Mutations in a helical minibinder against a Solanoideae J domain-containing protein

The site on this J domain-containing protein from Solanoideae posed a problem of mixed chemistry. Its helices exposed aromatic and aliphatic side chains among lysines, arginine and acidic residues, so a binder had to cover nonpolar surface while accommodating charges of both signs. The starting design, a 78-residue minibinder, faced it with two helices. All structures and effects on binding came from computational prediction, and none was measured.

Target sequence: MECNRDEAIRAKGIAEQKLMENDISGAHKFALKAQKMYPGLDGLSQFMEVVNVYVAHEKKTRGEVDLYGVLALDPSADDEAVRKQYKKLALALHPDKNKSVGADGAFKIVSEAWSVLYDRSKRAMTEKKRATTNEGVKKPTTTYSRKKKKGESSSH

Starting binder: QITLEELIARVEEDFEFMAIELKELRRRIRAGGDPESIRERFERFISMMKATAEEMEEDFEEFERSEREEREREREQQ

Predicted complex (target, then binder):
């Protein structure tokens, strides 16, 4: 038991060094090794949360970050799930709460993912509201615009 | 099924999260960060607060529903 714990401490230390060197796959490999050797190692679960964010951030699809992957969510996750997951991760990763190597960087990665997904959701809601309005009974409007248009409208 | 203690614990976590977000906003302001970026982050924070308040309200409604069901069961046992 204690030699497994000592080996896990060493593996976690190697993972931390790898992360500081920006070797994300190496950091992940040794963090998993530490977890396998001694799952209850002090600070390991907090460090795993950090490493998992960096691993997901490295994963690119067509040159773009997998934002749902950064939040540990399936791409089918709805807005509520995204919001709740961001709150959870932000609390777990903020440097005041997580003293692991790389926590500040992971917090920033998660915060950026949230900002992008928030903006997408906001835009999608605007387009949905516009589509719903167009399905209603419509009459031409003479609503002011910078350039007046002759009576063009949607009609049903 | 949500208990009152679980509801309070959820609210406490939400306040802790809000404090962290405000701290980050202040840090960016004091560091001379881009004003537009800071404004956008504050706007997202406000949106998050609104959504969180709605979630708290839903959780409280579920708690009240559970309390009514508990009273109904107790009445039936008398």
């Amino acid at each position: 038991m204690e030699c497994n714990r000592d080996e896990a401490i060493r593996a976690k230390g190697i993972a931390e060094q790898k992360l500081m060197e920006n070797d994300i796959s190496g950091a992940h490999k040794f963090a998993l090794k530490a977890q396998k050797m001694y799952p209850g190692l002090d600070g390991l679960s907090q460090f795993m949360e950090v490493v998992n964010v960096y691993v997901a951030h490295e994963k690119k699809t067509r040159g773009e970050v997998d934002l749902y992957g950064v939040l540990a969510l399936d791409p089918s996750a709805d807005d509520e799930a995204v919001r709740k997951q961001y709150k959870k991760l932000a609390l777990a990763l903020h440097p005041d709460k997580n003293k692991s190597v790389g926590a500040d960087g992971a917090f920033k990665i998660v915060s950026e993912a949230w900002s992008v997904l928030y903006d997408r959701s906001k835009r999608a809601m605007t387009e949905k509201k516009r589509a719903t309005t167009n399905e209603g009974v419509k009459k031409p409007t003479t609503t002011y615009s910078r350039k007046k248009k002759k009576g063009e409208s949607s009609s049903h | 099924q949500i208990t009152l203690e679980e509801l309070i614990a959820r609210v406490e976590e939400d306040f802790e999260f809000m404090a962290i977000e405000l701290k980050e906003l202040r840090r960016r302001i004091r560091a001379g960060g881009d004003p537009e970026s800071i404004r956008e982050r504050f706007e997202r924070f406000i949106s998050m607060m609104k959504a969180t308040a709605e979630e708290m309200e839903e959780d409280f409604e579920e708690f009240e529903r559970s309390e009514r069901e508990e009273r109904e069961r107790e009445r039936e046992q008398q």

Below, residues numbered 80 or higher belong to the target, and all others to the binder. Each mutant was made from, and compared with, the best design up to that point, called the baseline.

(1) The mutant combined E16D, E24Y and E55R. Binder E16 had paired with target K97, E24 had hydrogen-bonded to H94, and E55, on the second helix, had formed salt bridges with R83 and K87. Predicted target engagement fell far below the baseline. The shorter D16 only grazed K97, and Y24 lay against F107 and K108. R55 paired with E80 but brought positive charge beside R83, probably a poor exchange for the original salt bridges.

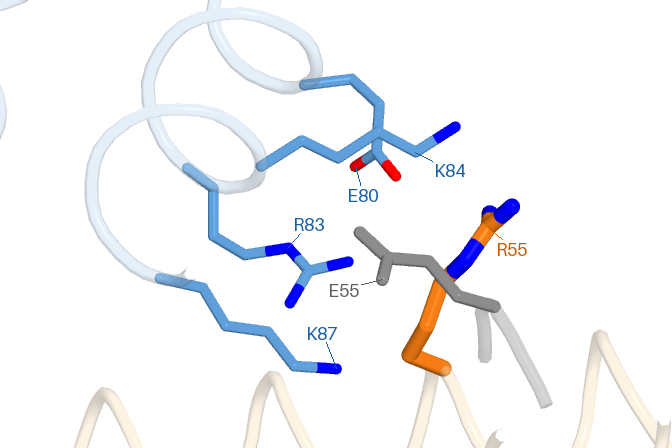
E55R near target E80, R83, K84 and K87, with the old side chain in gray, the new one in orange and target residues in blue. Each close-up shows one of several predicted models, with close polar atoms joined by dashes; the text goes by what most predictions agree on, which may be fewer bonds.

(2) E21P, E24H and E43Q removed first-helix hydrogen bonds to target Y86 and H94 and a second-helix salt bridge to K122. For binding, the combination was predicted to be very harmful. The mutant could not be placed reliably, so its contacts were unknown. Proline lacks the backbone hydrogen-bond donor that a helix needs, making E21P a plausible cause.

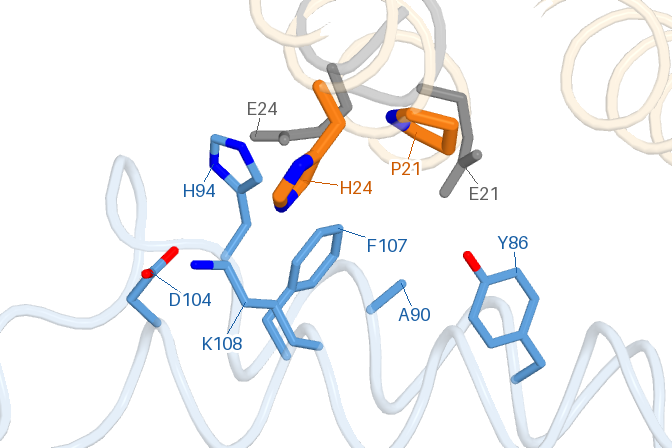
E24H and E21P, overlaid on the earlier pose, near target Y86, H94 and F107.

(3) E13D, E16Q and E43D altered glutamates that had brushed target L91, paired with K97 and paired with K122, respectively. In our screen, they were predicted to weaken binding. D13 and D43 kept their contacts, whereas neutral Q16 rested on L91 and K97 without a salt bridge. Binder R41 also lost its hydrogen bond to S111, and M48 and T52 left K87, so the cost may have been distributed.

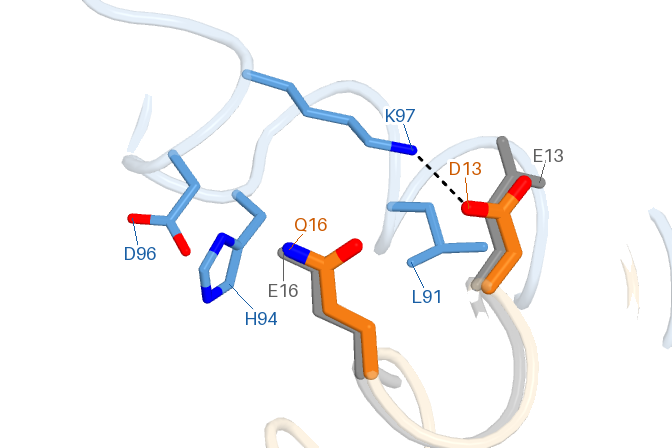
E16Q and E13D near target L91 and K97, with the old binder overlaid on the new pose.

(4) R44E and E54R reversed charges on the second helix. R44 had lain against target S115 and Y118, while E54 had no stable partner. This mutant was predicted to outperform the baseline, and both mutations were carried forward. E44 hydrogen-bonded to W114 and S115, and R54 remained unengaged. Binder R28 gained a hydrogen bond to S115, and R41 paired with D119, although E24 left H94. Removing R44 may have let these other arginines settle, but neither mutation was tested alone.

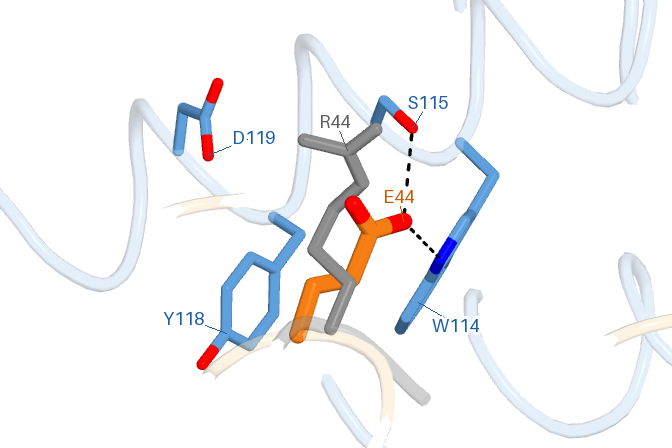
R44E near target W114, S115, Y118 and D119.

(5) R28S and E44I replaced side chains that had hydrogen-bonded to the target, R28 to S111 and S115, and E44 to W114 and S115. With both in the sequence, affinity was expected to be much lower. S28 made no lasting contact, I44 offered only nonpolar contact with W114 and Y118, and binder R41 lost D119. Dismantling this polar network probably accounted for the decline.

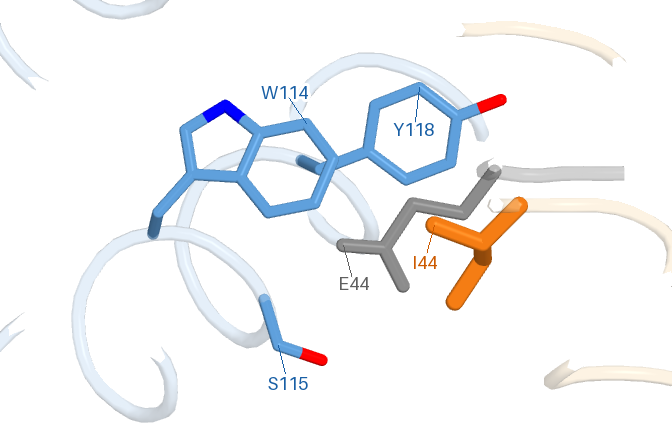
E44I near target W114, S115 and Y118.

(6) F17R, A51G and E55D came next. On the first helix, F17 had covered target Y86, K87, A90 and L91; on the second, A51 had touched R83, and E55 had paired with R83 and K87. Predicted affinity worsened sharply. R17 contacted only K87, hydrogen-bonding to its backbone, while G51 hydrogen-bonded to R83 and D55 kept the salt bridges. Uncovering the nonpolar patch was a likely cause, perhaps compounded by glycine's low helix propensity.

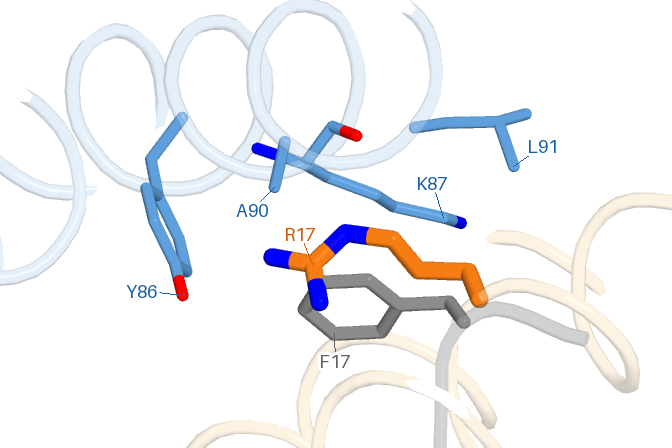
F17R near target Y86, K87, A90 and L91.

(7) M48Y enlarged a residue nestled against target R83, Y86 and W114, and E55Q neutralized the partner of R83 and K87. Modelled engagement was reduced relative to the baseline. Y48 hydrogen-bonded to R83, but Q55 merely touched E80, and the binder shifted, separating I20 from L91 and E16 from K97. The ring's bulk, the missing charge or both may have displaced it.

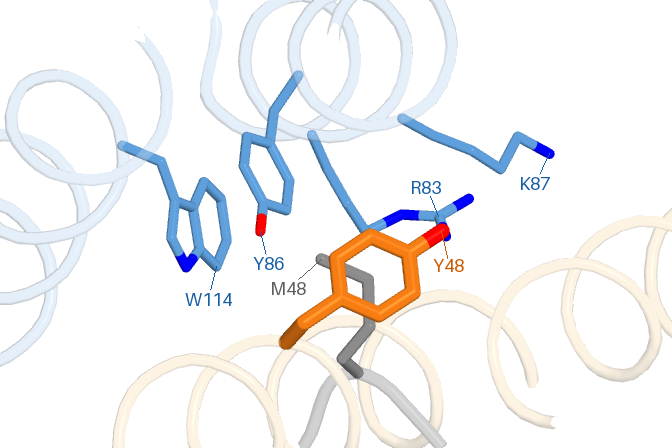
M48Y near target R83, Y86, K87 and W114.

(8) E40R and S47R placed arginines on the second helix, where E40 had sat near the like-charged target D119 and S47 against Y118. The pair was predicted to harm binding. R40 scarcely reached D119, R47 stayed on Y118, and binder R28 lost its hydrogen bond to S115. A cation at position 47 may have been poorly suited to the neighborhood of K122.

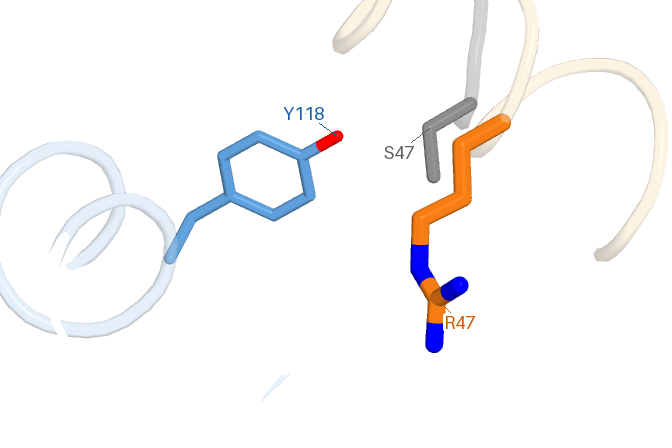
S47R beside target Y118.

(9) D14Q and E43Y replaced acids that had formed salt bridges with target K87 and K122, respectively. The screen predicted essentially unchanged binding, and the baseline was retained. Q14 hydrogen-bonded to K87, while Y43 only skimmed Y118. Neither charge appeared essential, perhaps because exposed ion pairs gain little over contact with water.

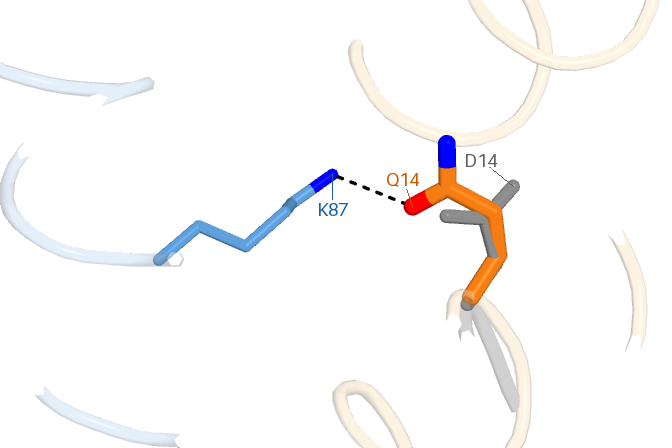
D14Q beside target K87.

(10) E16Q and I20M lay on the first helix, where E16 had paired with target K97 and I20 had contacted L91, H94 and F107. The mutant was predicted to perform on par with the baseline and was not kept. Q16 moved against H94, and M20 covered A90, H94 and F107. Binder E13 took over the pairing with K97, although K23 lost D96. Methionine apparently preserved enough nonpolar contact.

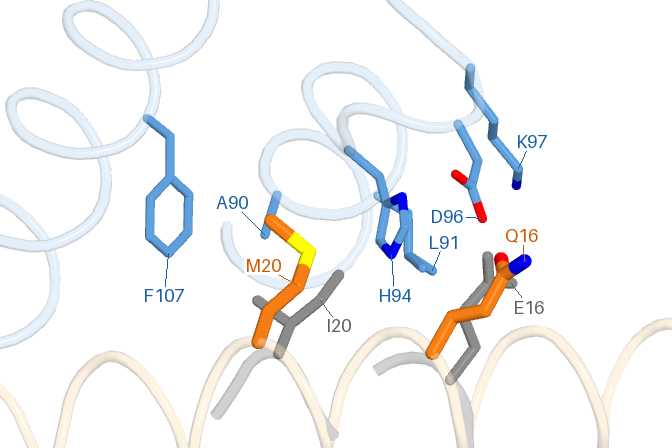
I20M and E16Q near target A90, L91, H94, K97 and F107.

(11) E16Q was joined by E24A and R28Q. E16 had paired with target K97, E24 had hydrogen-bonded to S111, and R28 to S111 and S115. With these mutations present, expected affinity was far lower. Q16 hydrogen-bonded to K97, but A24 and Q28 had no steady partners, and binder R41 again lost D119. Since mutant 10 had tolerated E16Q, positions 24 and 28 were the likelier causes.

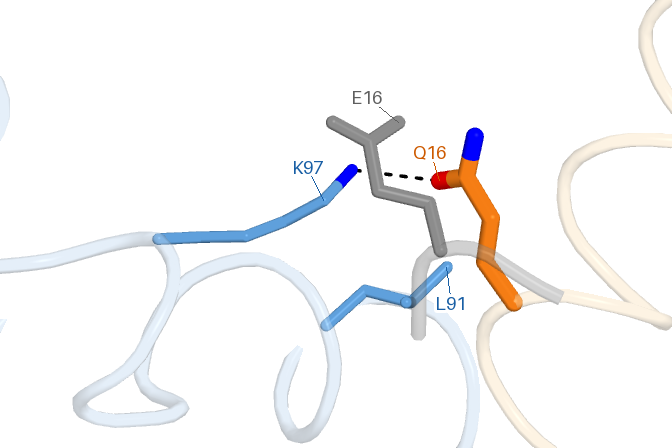
E16Q near target L91 and K97.

(12) F17M changed the ring covering target Y86, K87, A90 and L91, and E40D shortened the acid beside D119. Computed affinity worsened. M17 touched the same residues, and D40 even gained a salt bridge with K122, so the contacts did not explain the result. Flexible methionine may have filled the patch less well than a rigid ring.

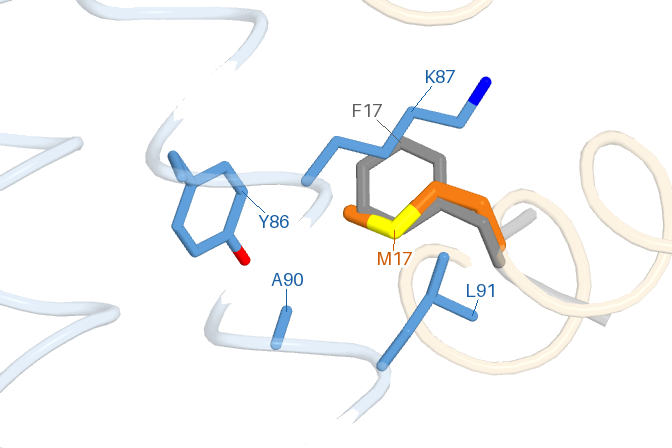
F17M near target Y86, K87, A90 and L91.

(13) The mutant carried E21Q, S47D and M48L. E21 had hydrogen-bonded to target Y86, S47 had touched Y118, and M48 had contacted R83, Y86 and W114. Predicted engagement improved, and all three mutations entered the baseline. Q21 kept its hydrogen bond, L48 rested on R83 and W114, and D47 added a hydrogen bond to Y118 and a salt bridge with K122. The acid's new partners offered a plausible explanation, although its contribution was not isolated.

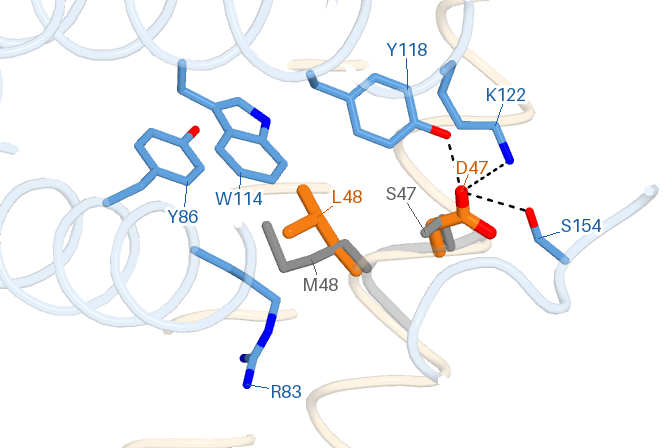
M48L and S47D near target R83, Y86, W114, Y118 and K122.

(14) E40R and E55D altered the acid near target D119 and the acid paired with R83 and K87. For binding, they were predicted to be inconsequential, and neither was kept. R40 made only glancing contact with Y118 and D119, while D55 preserved the salt bridges. Tolerance of E40R here pointed toward S47R as the liability in mutant 8, though the baseline had since changed.

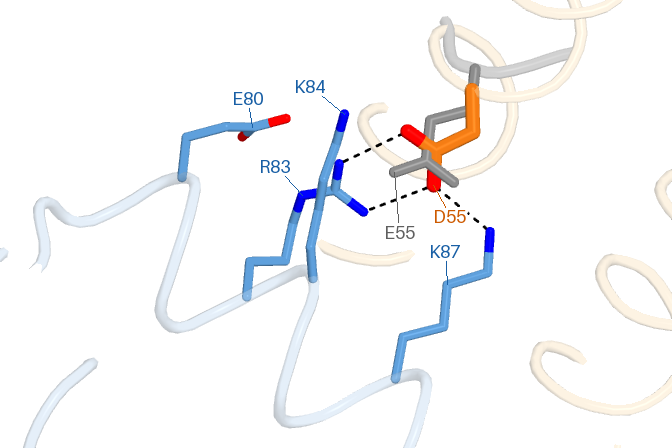
E55D near target E80, R83, K84 and K87.

(15) I20E, L48F and E55R affected both helices. I20 had covered target L91, H94 and F107, L48 had touched R83 and W114, and E55 had paired with R83 and K87. In the screen, the set was predicted to weaken binding severely. No trustworthy placement emerged. A charge against nonpolar surface, a bulkier ring and an arginine facing basic residues could each have contributed.

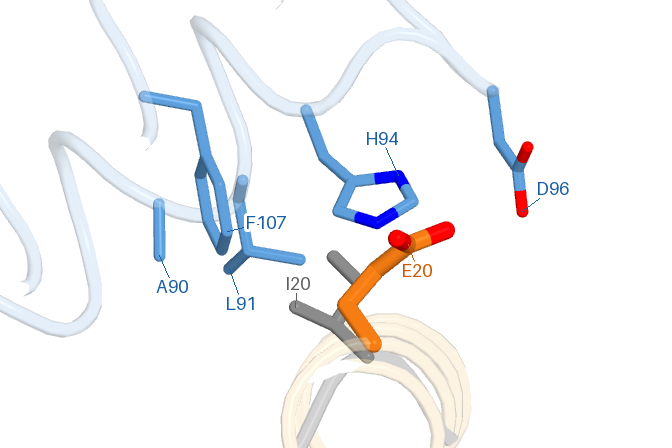
I20E, overlaid on the earlier pose, near target A90, L91, H94 and F107.

(16) S37E changed a second-helix residue without a stable partner, and E55D again shortened the acid paired with target R83 and K87. The mutant's predicted performance matched the baseline, which was retained. E37 stayed unengaged and D55 held its salt bridges, suggesting that charge mattered more than length at position 55.

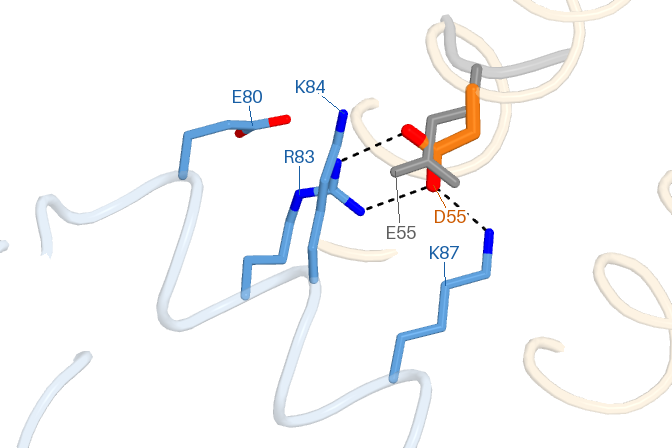
E55D beside target R83 and K87, with E80 and K84 nearby.

(17) R27Y, D47K and L48Y were introduced together. R27 had lacked a steady contact, D47 had engaged target Y118 and K122, and L48 had rested on R83 and W114. Once they were in place, expected affinity was much lower. The binder adopted a different pose, with K47 reaching S115 and D119, Y48 hydrogen-bonding to R83, and Y27 unengaged. Charge reversal near K122 and bulk at position 48 probably disfavored the original arrangement.

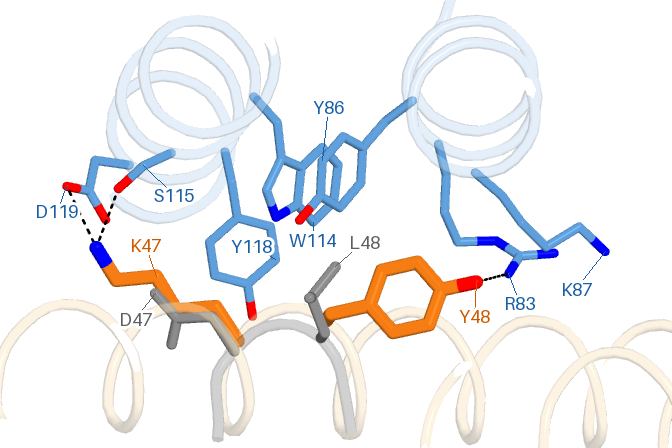
D47K and L48Y near target R83, W114, S115, Y118 and D119, with the old binder overlaid on the new pose.

(18) E43N and E44M removed neighboring acids. E43 had grazed target Y118 and K122, and E44 had hydrogen-bonded to W114 and S115. Predicted affinity was maintained, and the baseline stood. N43 brushed Y118, M44 lay against W114, S115 and Y118, and binder R28 lost its hydrogen bond to S115. Nonpolar contact apparently could substitute at position 44, suggesting that R28S had contributed to the decline in mutant 5.

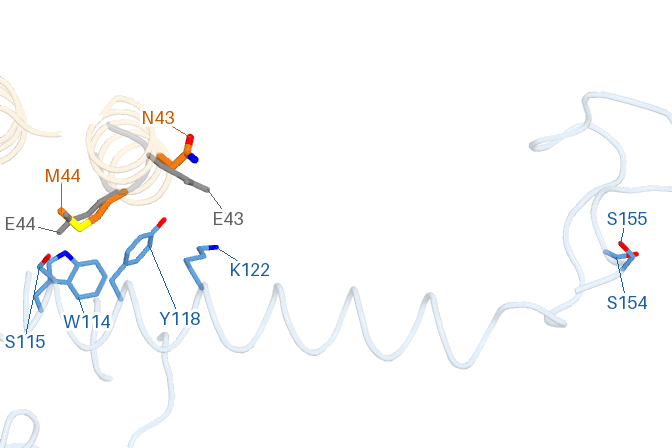
E44M and E43N near target W114, S115, Y118 and K122.

The best design overall was mutant 13, which carried E21Q, R44E, S47D, M48L and E54R. It had a confidently modelled interface and was predicted to bind far better than the starting design.

Final binder: QITLEELIARVEEDFEFMAIQLKELRRRIRAGGDPESIRERFEEFIDLMKATAREMEEDFEEFERSEREEREREREQQ

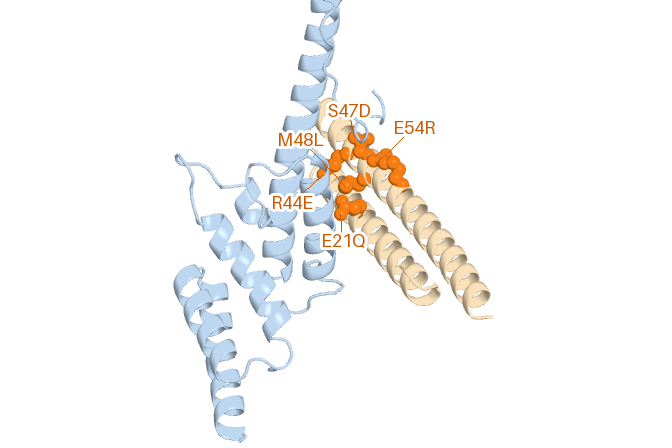
The final complex, with the target in pale blue, the binder in pale orange and side chains that differ from the start as orange spheres.

The predictions favored a nonpolar center with complementary polar edges, although combined mutations left individual roles inferred. On the first helix, they favored phenylalanine at 17 over target Y86, K87, A90 and L91, isoleucine or methionine at 20 against H94 and F107, a hydrogen-bonding side chain at 21 for Y86, and arginine at 28 near S115. On the second, they favored glutamate or methionine at 44 against W114 and Y118, aspartate at 47 for Y118 and K122, an aliphatic residue at 48 against R83 and W114, and either acid at 55 for R83 and K87. Binder positions 14, 16, 37, 40 and 43 appeared more permissive. The features to avoid, each seen only in mutants with weaker predicted binding, were charges at 17 or 20, cations at 47 or 55, aromatic rings at 48, loss of R28, and proline or glycine within the contacting helices.